# Nanobody designs against a PEGA domain-containing protein from Geothermobacter hydrogeniphilus

Target sequence: MLVLLLFVAGCGGYYSGTTQKQTVSALQFVGNVDNARVVVDGAEPFSIASIQNYEIAPGKHSIKIYRGDRLLVNRVVFLGNHQTTEVRVP

Starting nanobody, numbered sequentially along the chain: QVQLVESGGGLVQAGGSLRLSCAASGINISEYSLAWYRQDPGKQRALVARIGILGDTTYDDSVKGRFTISRDNAKNTVHLQMNSLKPEDTAVYYCNAKNPNTDEDYWGQGTQVTVSS

Predicted structure:
């Protein structure tokens, strides 16, 4: 599962954007990000070394971060509209 | 109460294919590294294939290119697709689930694979 390209492409769907009331939120991964991968809401893992901000819908999200199979972070975060939340990687 | 149940073993001619399945209950396999091991009479179990929590795979050299391990976390199952089978693939195959962050290590009962020439 990729990060939804709609979020990365910004406000995608401008032709239908007149009904788009939902804003985006973001996770910012900081710390020892090399060789670390993230699973958000059980989706496909992704490497965080190349990601500055991960855009995501507001609301409740499950965040797991691994190095190899070793679980480093297991958090639930609550994101408000336009909120960016830092997630530190040990 | 944790149970791993293998299926899909049996008798097949050389060059044929089998698909082994392992259904887990009592655990959520998304937290486990999953593997298939084989056991020959009088020997210890040997690793055939492993798939990590994030999907990375490792194969014994003798099966690389012929066998494919996969996991389906939504159905709580792990599979081994066995292609181009050879008589030397004949063994009892065991499903294994290991939590790399605890001491948990679970095994199935085994399923016989027999490859005739």
């Amino acid at each position: 599962m990729l990060v939804l390209l709609l979020f990365v492409a910004g406000c995608g769907g401008y032709y239908s954007g007149t009904t788009q009331k939902q804003t985006v939120s973001a996770l910012q991964f900081v710390g020892n990000v090399d060789n670390a991968r993230v699973v958000v809401d059980g989706a496909e893992p992704f490497s965080i070394a190349s990601i500055q901000n991960y855009e995501i819908a507001p609301g409740k999200h499950s965040i797991k971060i691994y190095r190899g199979d070793r679980l480093l972070v297991n958090r639930v975060v609550f994101l408000g509209n336009h909120q960016t939340t830092e997630v530190r990687v040990p | 109460q944790v149970q791993l149940v293998e299926s899909g073993g049996g008798l097949v001619q050389a060059g044929g294919s089998l698909r082994l399945s392992c259904a887990a209950s009592g655990i959520n396999i998304s937290e486990y590294s999953l593997a298939w091991y084989r056991q020959d009479p009088g020997k210890q179990r040997a690793l055939v294939a492993r798939i990590g929590i994030l999907g990375d795979t490792t194969y014994d050299d003798s099966v690389k290119g012929r066998f494919t391990i996969s996991r389906d976390n939504a159905k709580n199952t792990v599979h081994l697709q066995m292609n181009s089978l050879k008589p030397e693939d004949t063994a009892v195959y065991y499903c294994n689930a290991k939590n790399p962050n605890t001491d948990e290590d679970y095994w199935g009962q085994g399923t016989q694979v027999t490859v005739s020439s």

All structures and binding outcomes described here were computed, not measured.

## G52V

Predicted affinity fell when G52 in the nanobody's CDR2 became valine. The glycine had only grazed target D69, and the valine design could not be docked with confidence. A branched side chain may have been awkward to fit so near D69. The starting sequence remained the baseline.

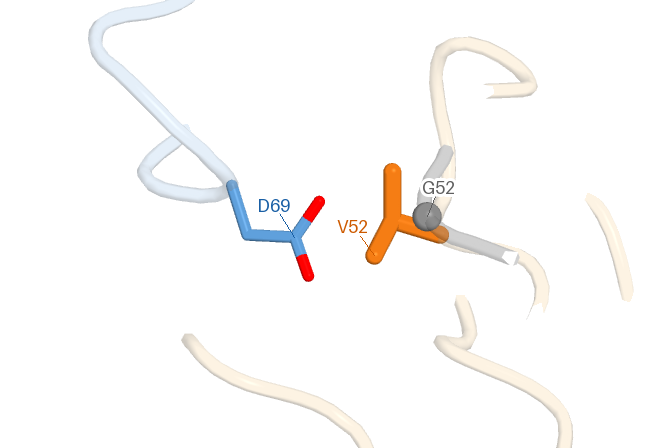
G52V beside target D69, with the old side chain in gray, the new one in orange and target residues in blue. Dashes in these pictures mark polar contacts in a single prediction; the description keeps to bonds found in a majority of the models.

## S33L and I53L

Putting leucine at both S33 in CDR1 and I53 in CDR2 underperformed in silico. S33 had brushed target D69, while I53 had rested against target Y66 and D69 and hydrogen-bonded to D69 through its backbone. No reliable pose emerged for the pair, and neither leucine could be blamed individually. Both were dropped.

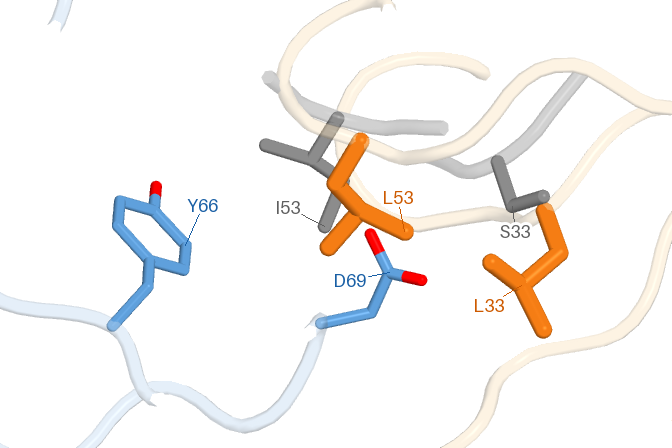
S33L and I53L with target Y66 and D69.

## I53E

The calculation strongly disfavored I53E, which was discarded. The isoleucine had offered a nonpolar surface to target Y66 and D69, whereas the glutamate design had no dependable pose. Losing that surface while placing a negative charge beside an aspartate was a plausible cause.

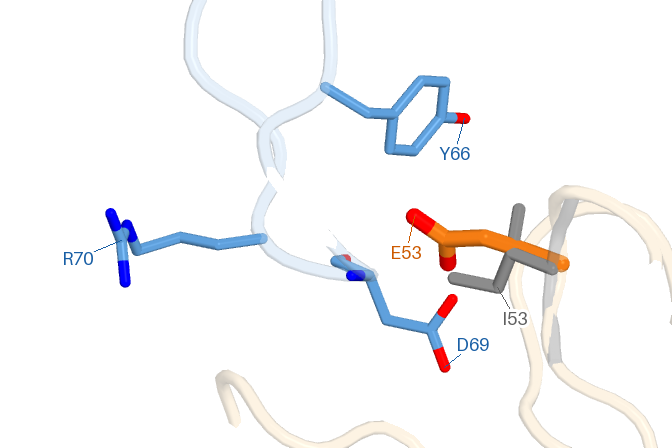
I53E laid onto the earlier design's pose, with target Y66, D69 and R70.

## L54Y

With L54Y in CDR2, predicted affinity decreased sharply. The leucine had nestled against target R37, P45 and Y66, a patch where two rings and an arginine's hydrocarbon stem can suit a nonpolar partner. The tyrosine design found no convincing placement, perhaps because its rigid ring fitted that patch poorly. L54 stayed.

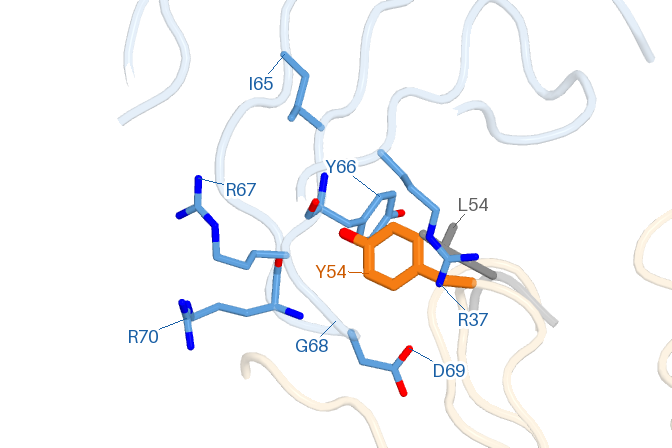
L54Y laid onto the earlier design's pose, with target R37 and the stretch from I65 to R70.

## S33R

S33R outperformed the baseline in silico. Where serine had scarcely reached target D69, arginine formed a salt bridge with it. The longer side chain and complementary charge probably accounted for the gain, and this design became the baseline.

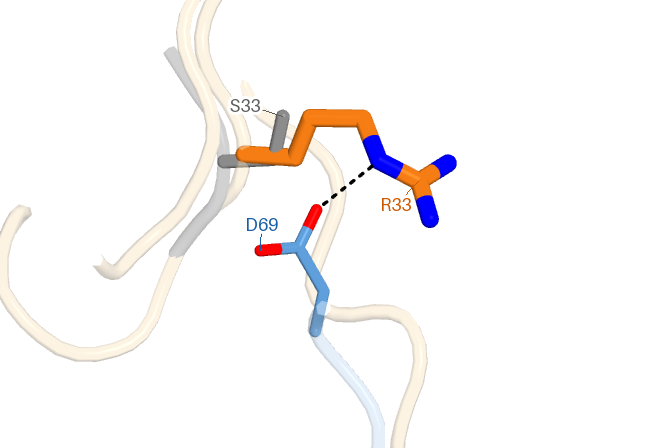
S33R with target D69.

## N28D

Predicted affinity was essentially unchanged by N28D in CDR1. Neither residue kept up a contact with the target, so the added negative charge had no evident partner to attract or repel. The baseline kept N28.

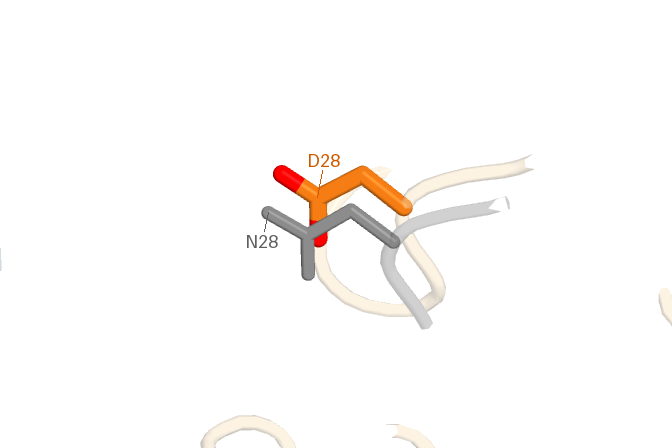
N28D, with no target residue near enough to be drawn.

## I53H

Changing I53 to histidine made predicted affinity fall steeply. The isoleucine's contacts with target Y66 and D69 gave way to an uncertain pose. Histidine is flat and polar, and together with the glutamate result this suggested a preference for an aliphatic side chain here. The change was not kept.

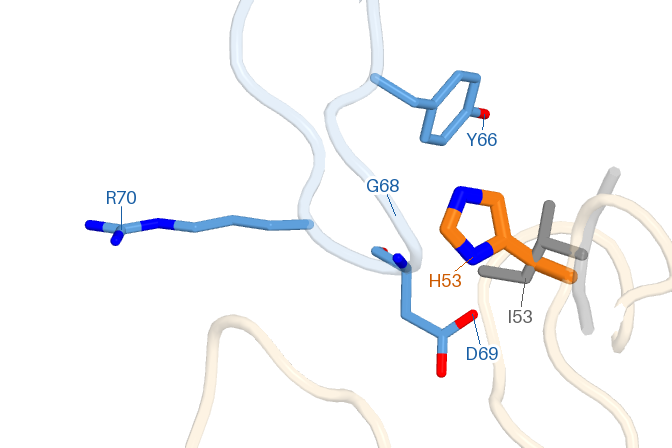
I53H with target Y66, G68, D69 and R70.

## P100A

Predicted affinity rose substantially with P100A in CDR3. Proline had leaned on target D69, while alanine lay against target R70 and made a backbone hydrogen bond to it. Unlike proline, alanine has a backbone NH and leaves the loop freer to adjust, either of which could have enabled that bond.

The nanobody's R33 lost its salt bridge to D69 in this design, so the gain did not depend on preserving every earlier contact. The baseline now carried S33R and P100A.

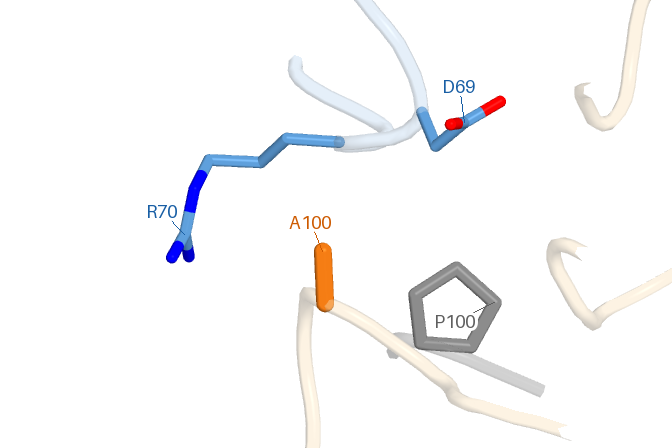
P100A with target D69 and R70.

## G52A and I53V

The calculation favored the combination of G52A and I53V. Like glycine, A52 only skimmed target D69. V53 kept the isoleucine's contacts with target Y66 and D69, including the backbone hydrogen bond, and shares its branching at the beta carbon.

The contacts therefore did not explain the gain, and neither change could be credited alone. Both joined the baseline, in which R33 and A100 also lay against D69.

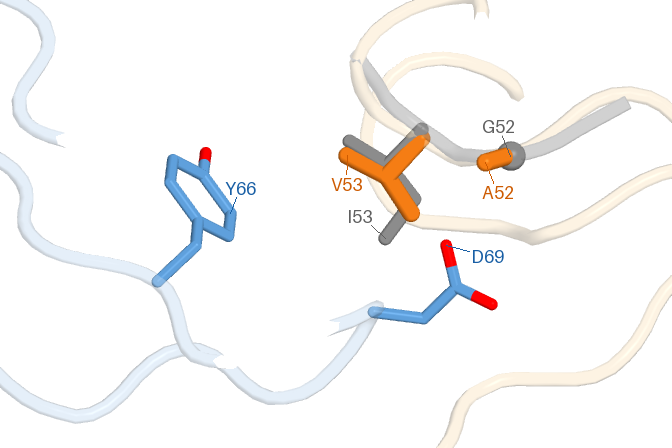
G52A and I53V with target Y66 and D69.

## A52L and A100T

Together, A52L and A100T underperformed by a wide margin in silico. L52 made fuller contact than alanine had, pressing on target G68 and D69. T100 still touched D69 but lost both the packing and the backbone hydrogen bond to target R70. The nanobody's V53 also lost its backbone bond to D69.

The added bulk may have displaced the loops, trading two hydrogen bonds for new packing, though the share of each change was unknown. Both alanines were retained.

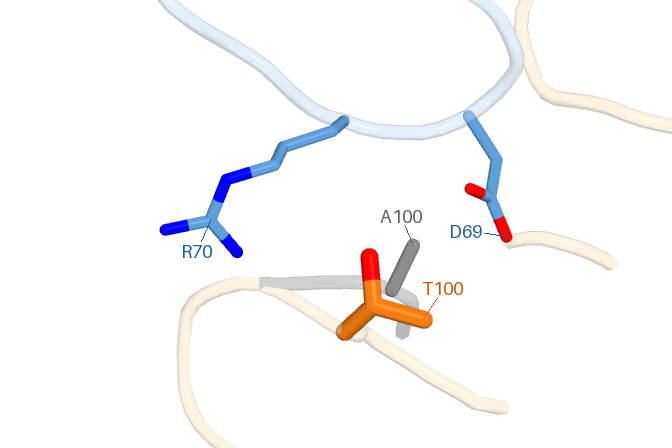
A100T with target D69 and R70.

## A100G and N101E

A large decrease in predicted affinity followed A100G and N101E in CDR3. Alanine had packed against target D69 and R70 and bonded to R70, but glycine merely brushed D69. N101 had contacted target R70 and L71 and hydrogen-bonded to the L71 backbone, while glutamate kept only the L71 packing.

Glycine lacks a methyl group and loosens a loop, and a charged glutamate side chain cannot donate a hydrogen bond as asparagine can. Either could have mattered, and the pair was rejected.

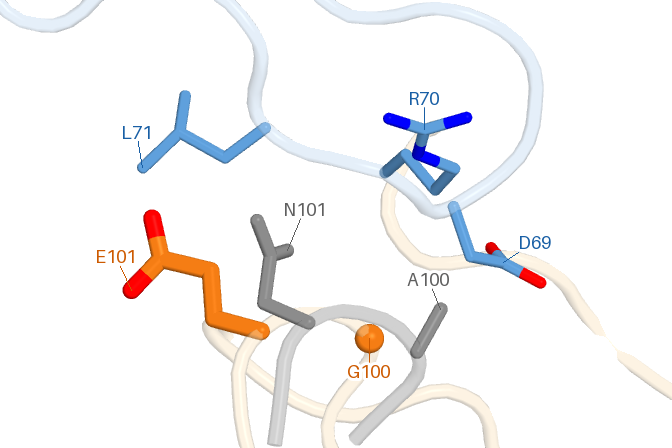
A100G and N101E with target D69, R70 and L71.

## R33S and D56S

Serine at both R33 in CDR1 and D56 in CDR2 was disfavored by the calculation. Position 33 went from packing against target D69 to hardly meeting it. D56 had formed a salt bridge with target R37, whereas S56 had no lasting contact.

The nanobody's E31 gained a salt bridge to target K64 and a hydrogen bond to target Y66, but these apparently did not make up for the losses. The baseline stood.

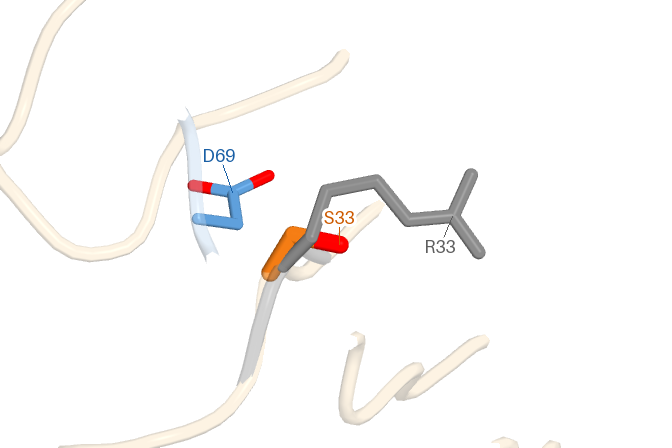
R33S with target D69.

## D56T and N101Y

Predicted affinity fell heavily for D56T combined with N101Y. Threonine removed the charge that had paired with target R37, and tyrosine put a large ring where asparagine had bonded to the backbone of target L71. With no trustworthy pose and two contacts altered at once, the cause could not be narrowed down. Neither change was carried forward.

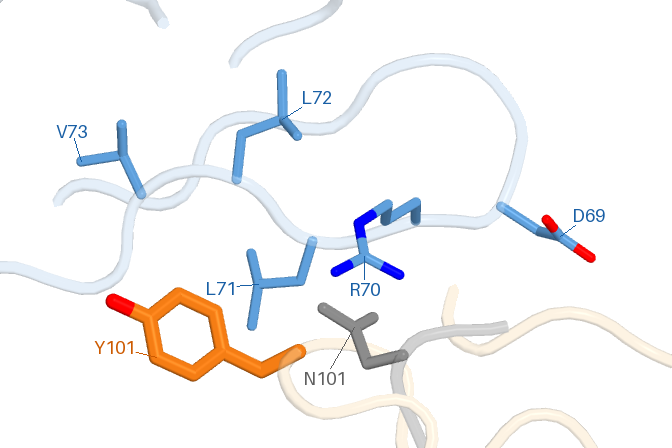
N101Y with target D69, R70, L71, L72 and V73.

## L54V

L54V lowered predicted affinity markedly and was set aside. Valine still met target P45 and Y66 but no longer reached target R37, as leucine had. Being one carbon shorter, it probably left part of the patch uncovered despite its similar chemistry.

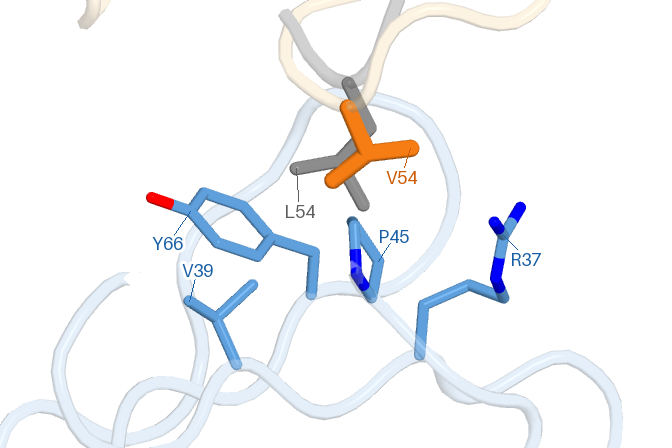
L54V with target R37, V39, P45 and Y66.

## L54M

The L54M design badly underperformed the baseline in silico. Methionine touched the same target residues as leucine, namely R37, P45 and Y66, so the contacts alone did not explain the result. Its flexible, unbranched chain may have filled the space less snugly. Leucine remained.

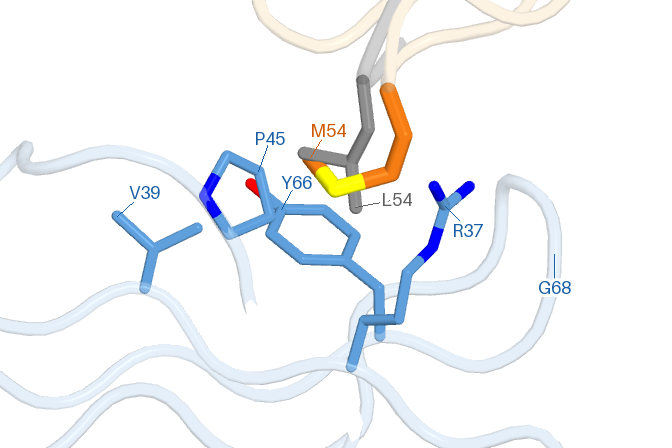
L54M with target R37, V39, P45, Y66 and G68.

## L54F

For L54F, predicted affinity decreased greatly. Leucine had sat against target R37, P45 and Y66, but the phenylalanine design could not be placed reliably. This echoed tyrosine without the hydroxyl group. Taken with valine and methionine, it suggested that the patch selected for leucine's shape as well as its nonpolar character. The baseline was unchanged.

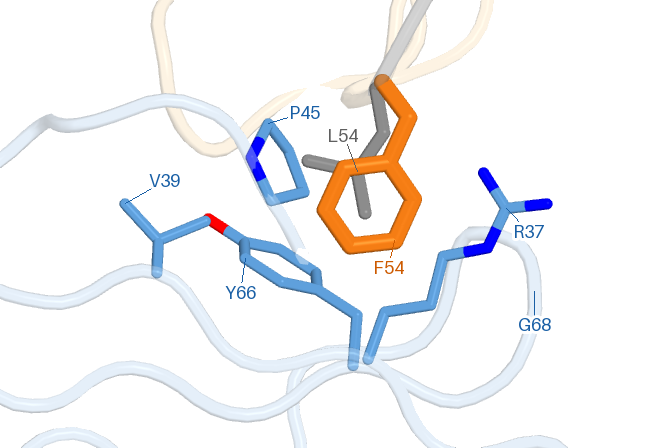
L54F with target R37, V39, P45, Y66 and G68.

## D56N

D56N was disfavored by the calculation. The aspartate's salt bridge to target R37 disappeared, and asparagine formed no stable contact in its place. Because the two residues are nearly the same size, this single change pointed to the negative charge as the useful feature, consistent with the serine and threonine designs. D56 was kept.

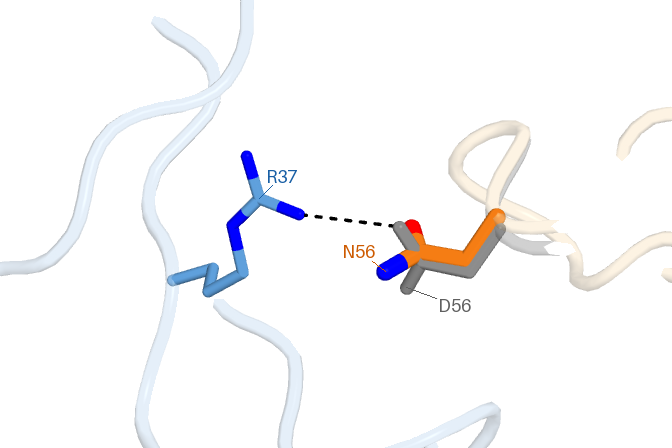
D56N with target R37.

## N101M

Predicted affinity dropped a long way with N101M. Methionine lay against target L71 and N74 but lacked asparagine's contact with target R70 and its hydrogen bond to the L71 backbone. The neighboring nanobody residue, A100, also stopped packing against target D69 and R70.

This suggested that the short amide of N101 helped seat that part of CDR3, which would also fit the glutamate and tyrosine designs. The change was not adopted.

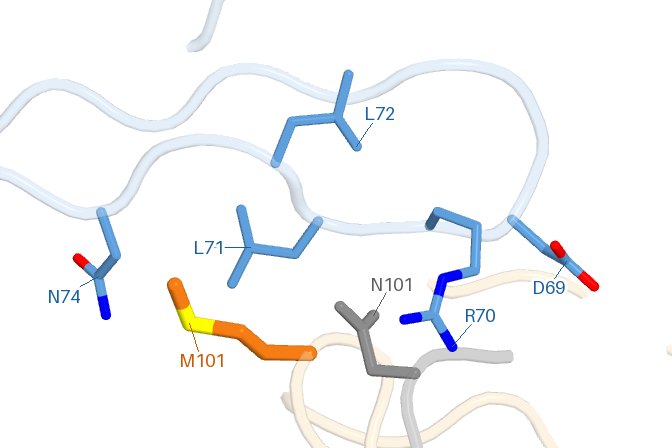
N101M with target D69, R70, L71, L72 and N74.

## The resulting design and what the target wants

The best design carried S33R, G52A, I53V and P100A. It far outperformed the starting nanobody in silico, although confidence in its modelled interface was only moderate.

Final sequence: QVQLVESGGGLVQAGGSLRLSCAASGINISEYRLAWYRQDPGKQRALVARIAVLGDTTYDDSVKGRFTISRDNAKNTVHLQMNSLKPEDTAVYYCNAKNANTDEDYWGQGTQVTVSS

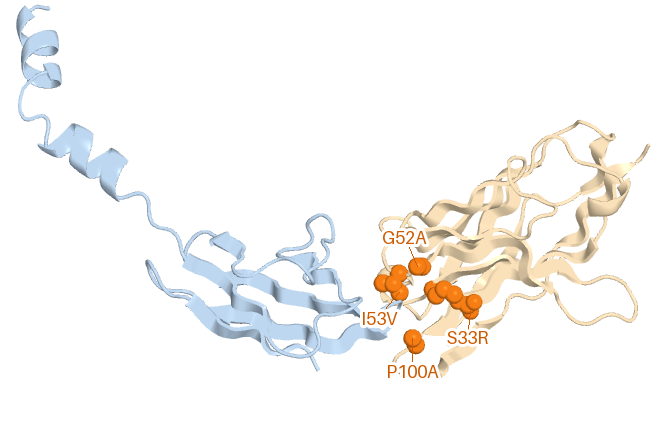
The whole final complex, with the target in pale blue, the nanobody in pale orange and the side chains that differ from the start as orange spheres.

In CDR2, the predictions favored leucine at 54 against target R37, P45 and Y66, with shorter, unbranched and aromatic replacements all faring much worse. They also favored a negatively charged aspartate at 56 to pair with target R37. Position 53 did best with valine or isoleucine, resting on target Y66 and D69 and bonding to D69 through its backbone. Glutamate and histidine were strongly disfavored there. Small residues suited position 52, where valine and a design containing leucine both lost ground.

In CDR3, the predictions favored alanine at 100, small enough to sit against target D69 and R70 and able to make a backbone hydrogen bond to R70. Proline was much poorer, as were the paired designs containing threonine or glycine. Asparagine at 101 supplied a hydrogen bond to the backbone of target L71, and every design that replaced it with a longer or bulkier residue was strongly disfavored.

In CDR1, arginine was preferred to serine at 33 beside target D69, though it ended up packing there without a salt bridge. Overall, the calculations favored closely fitting nonpolar side chains, complementary charges and preserved hydrogen bonds along target D69 to L71. They argued against adding bulk at 52, 54, 100 or 101, even when it brought a new contact.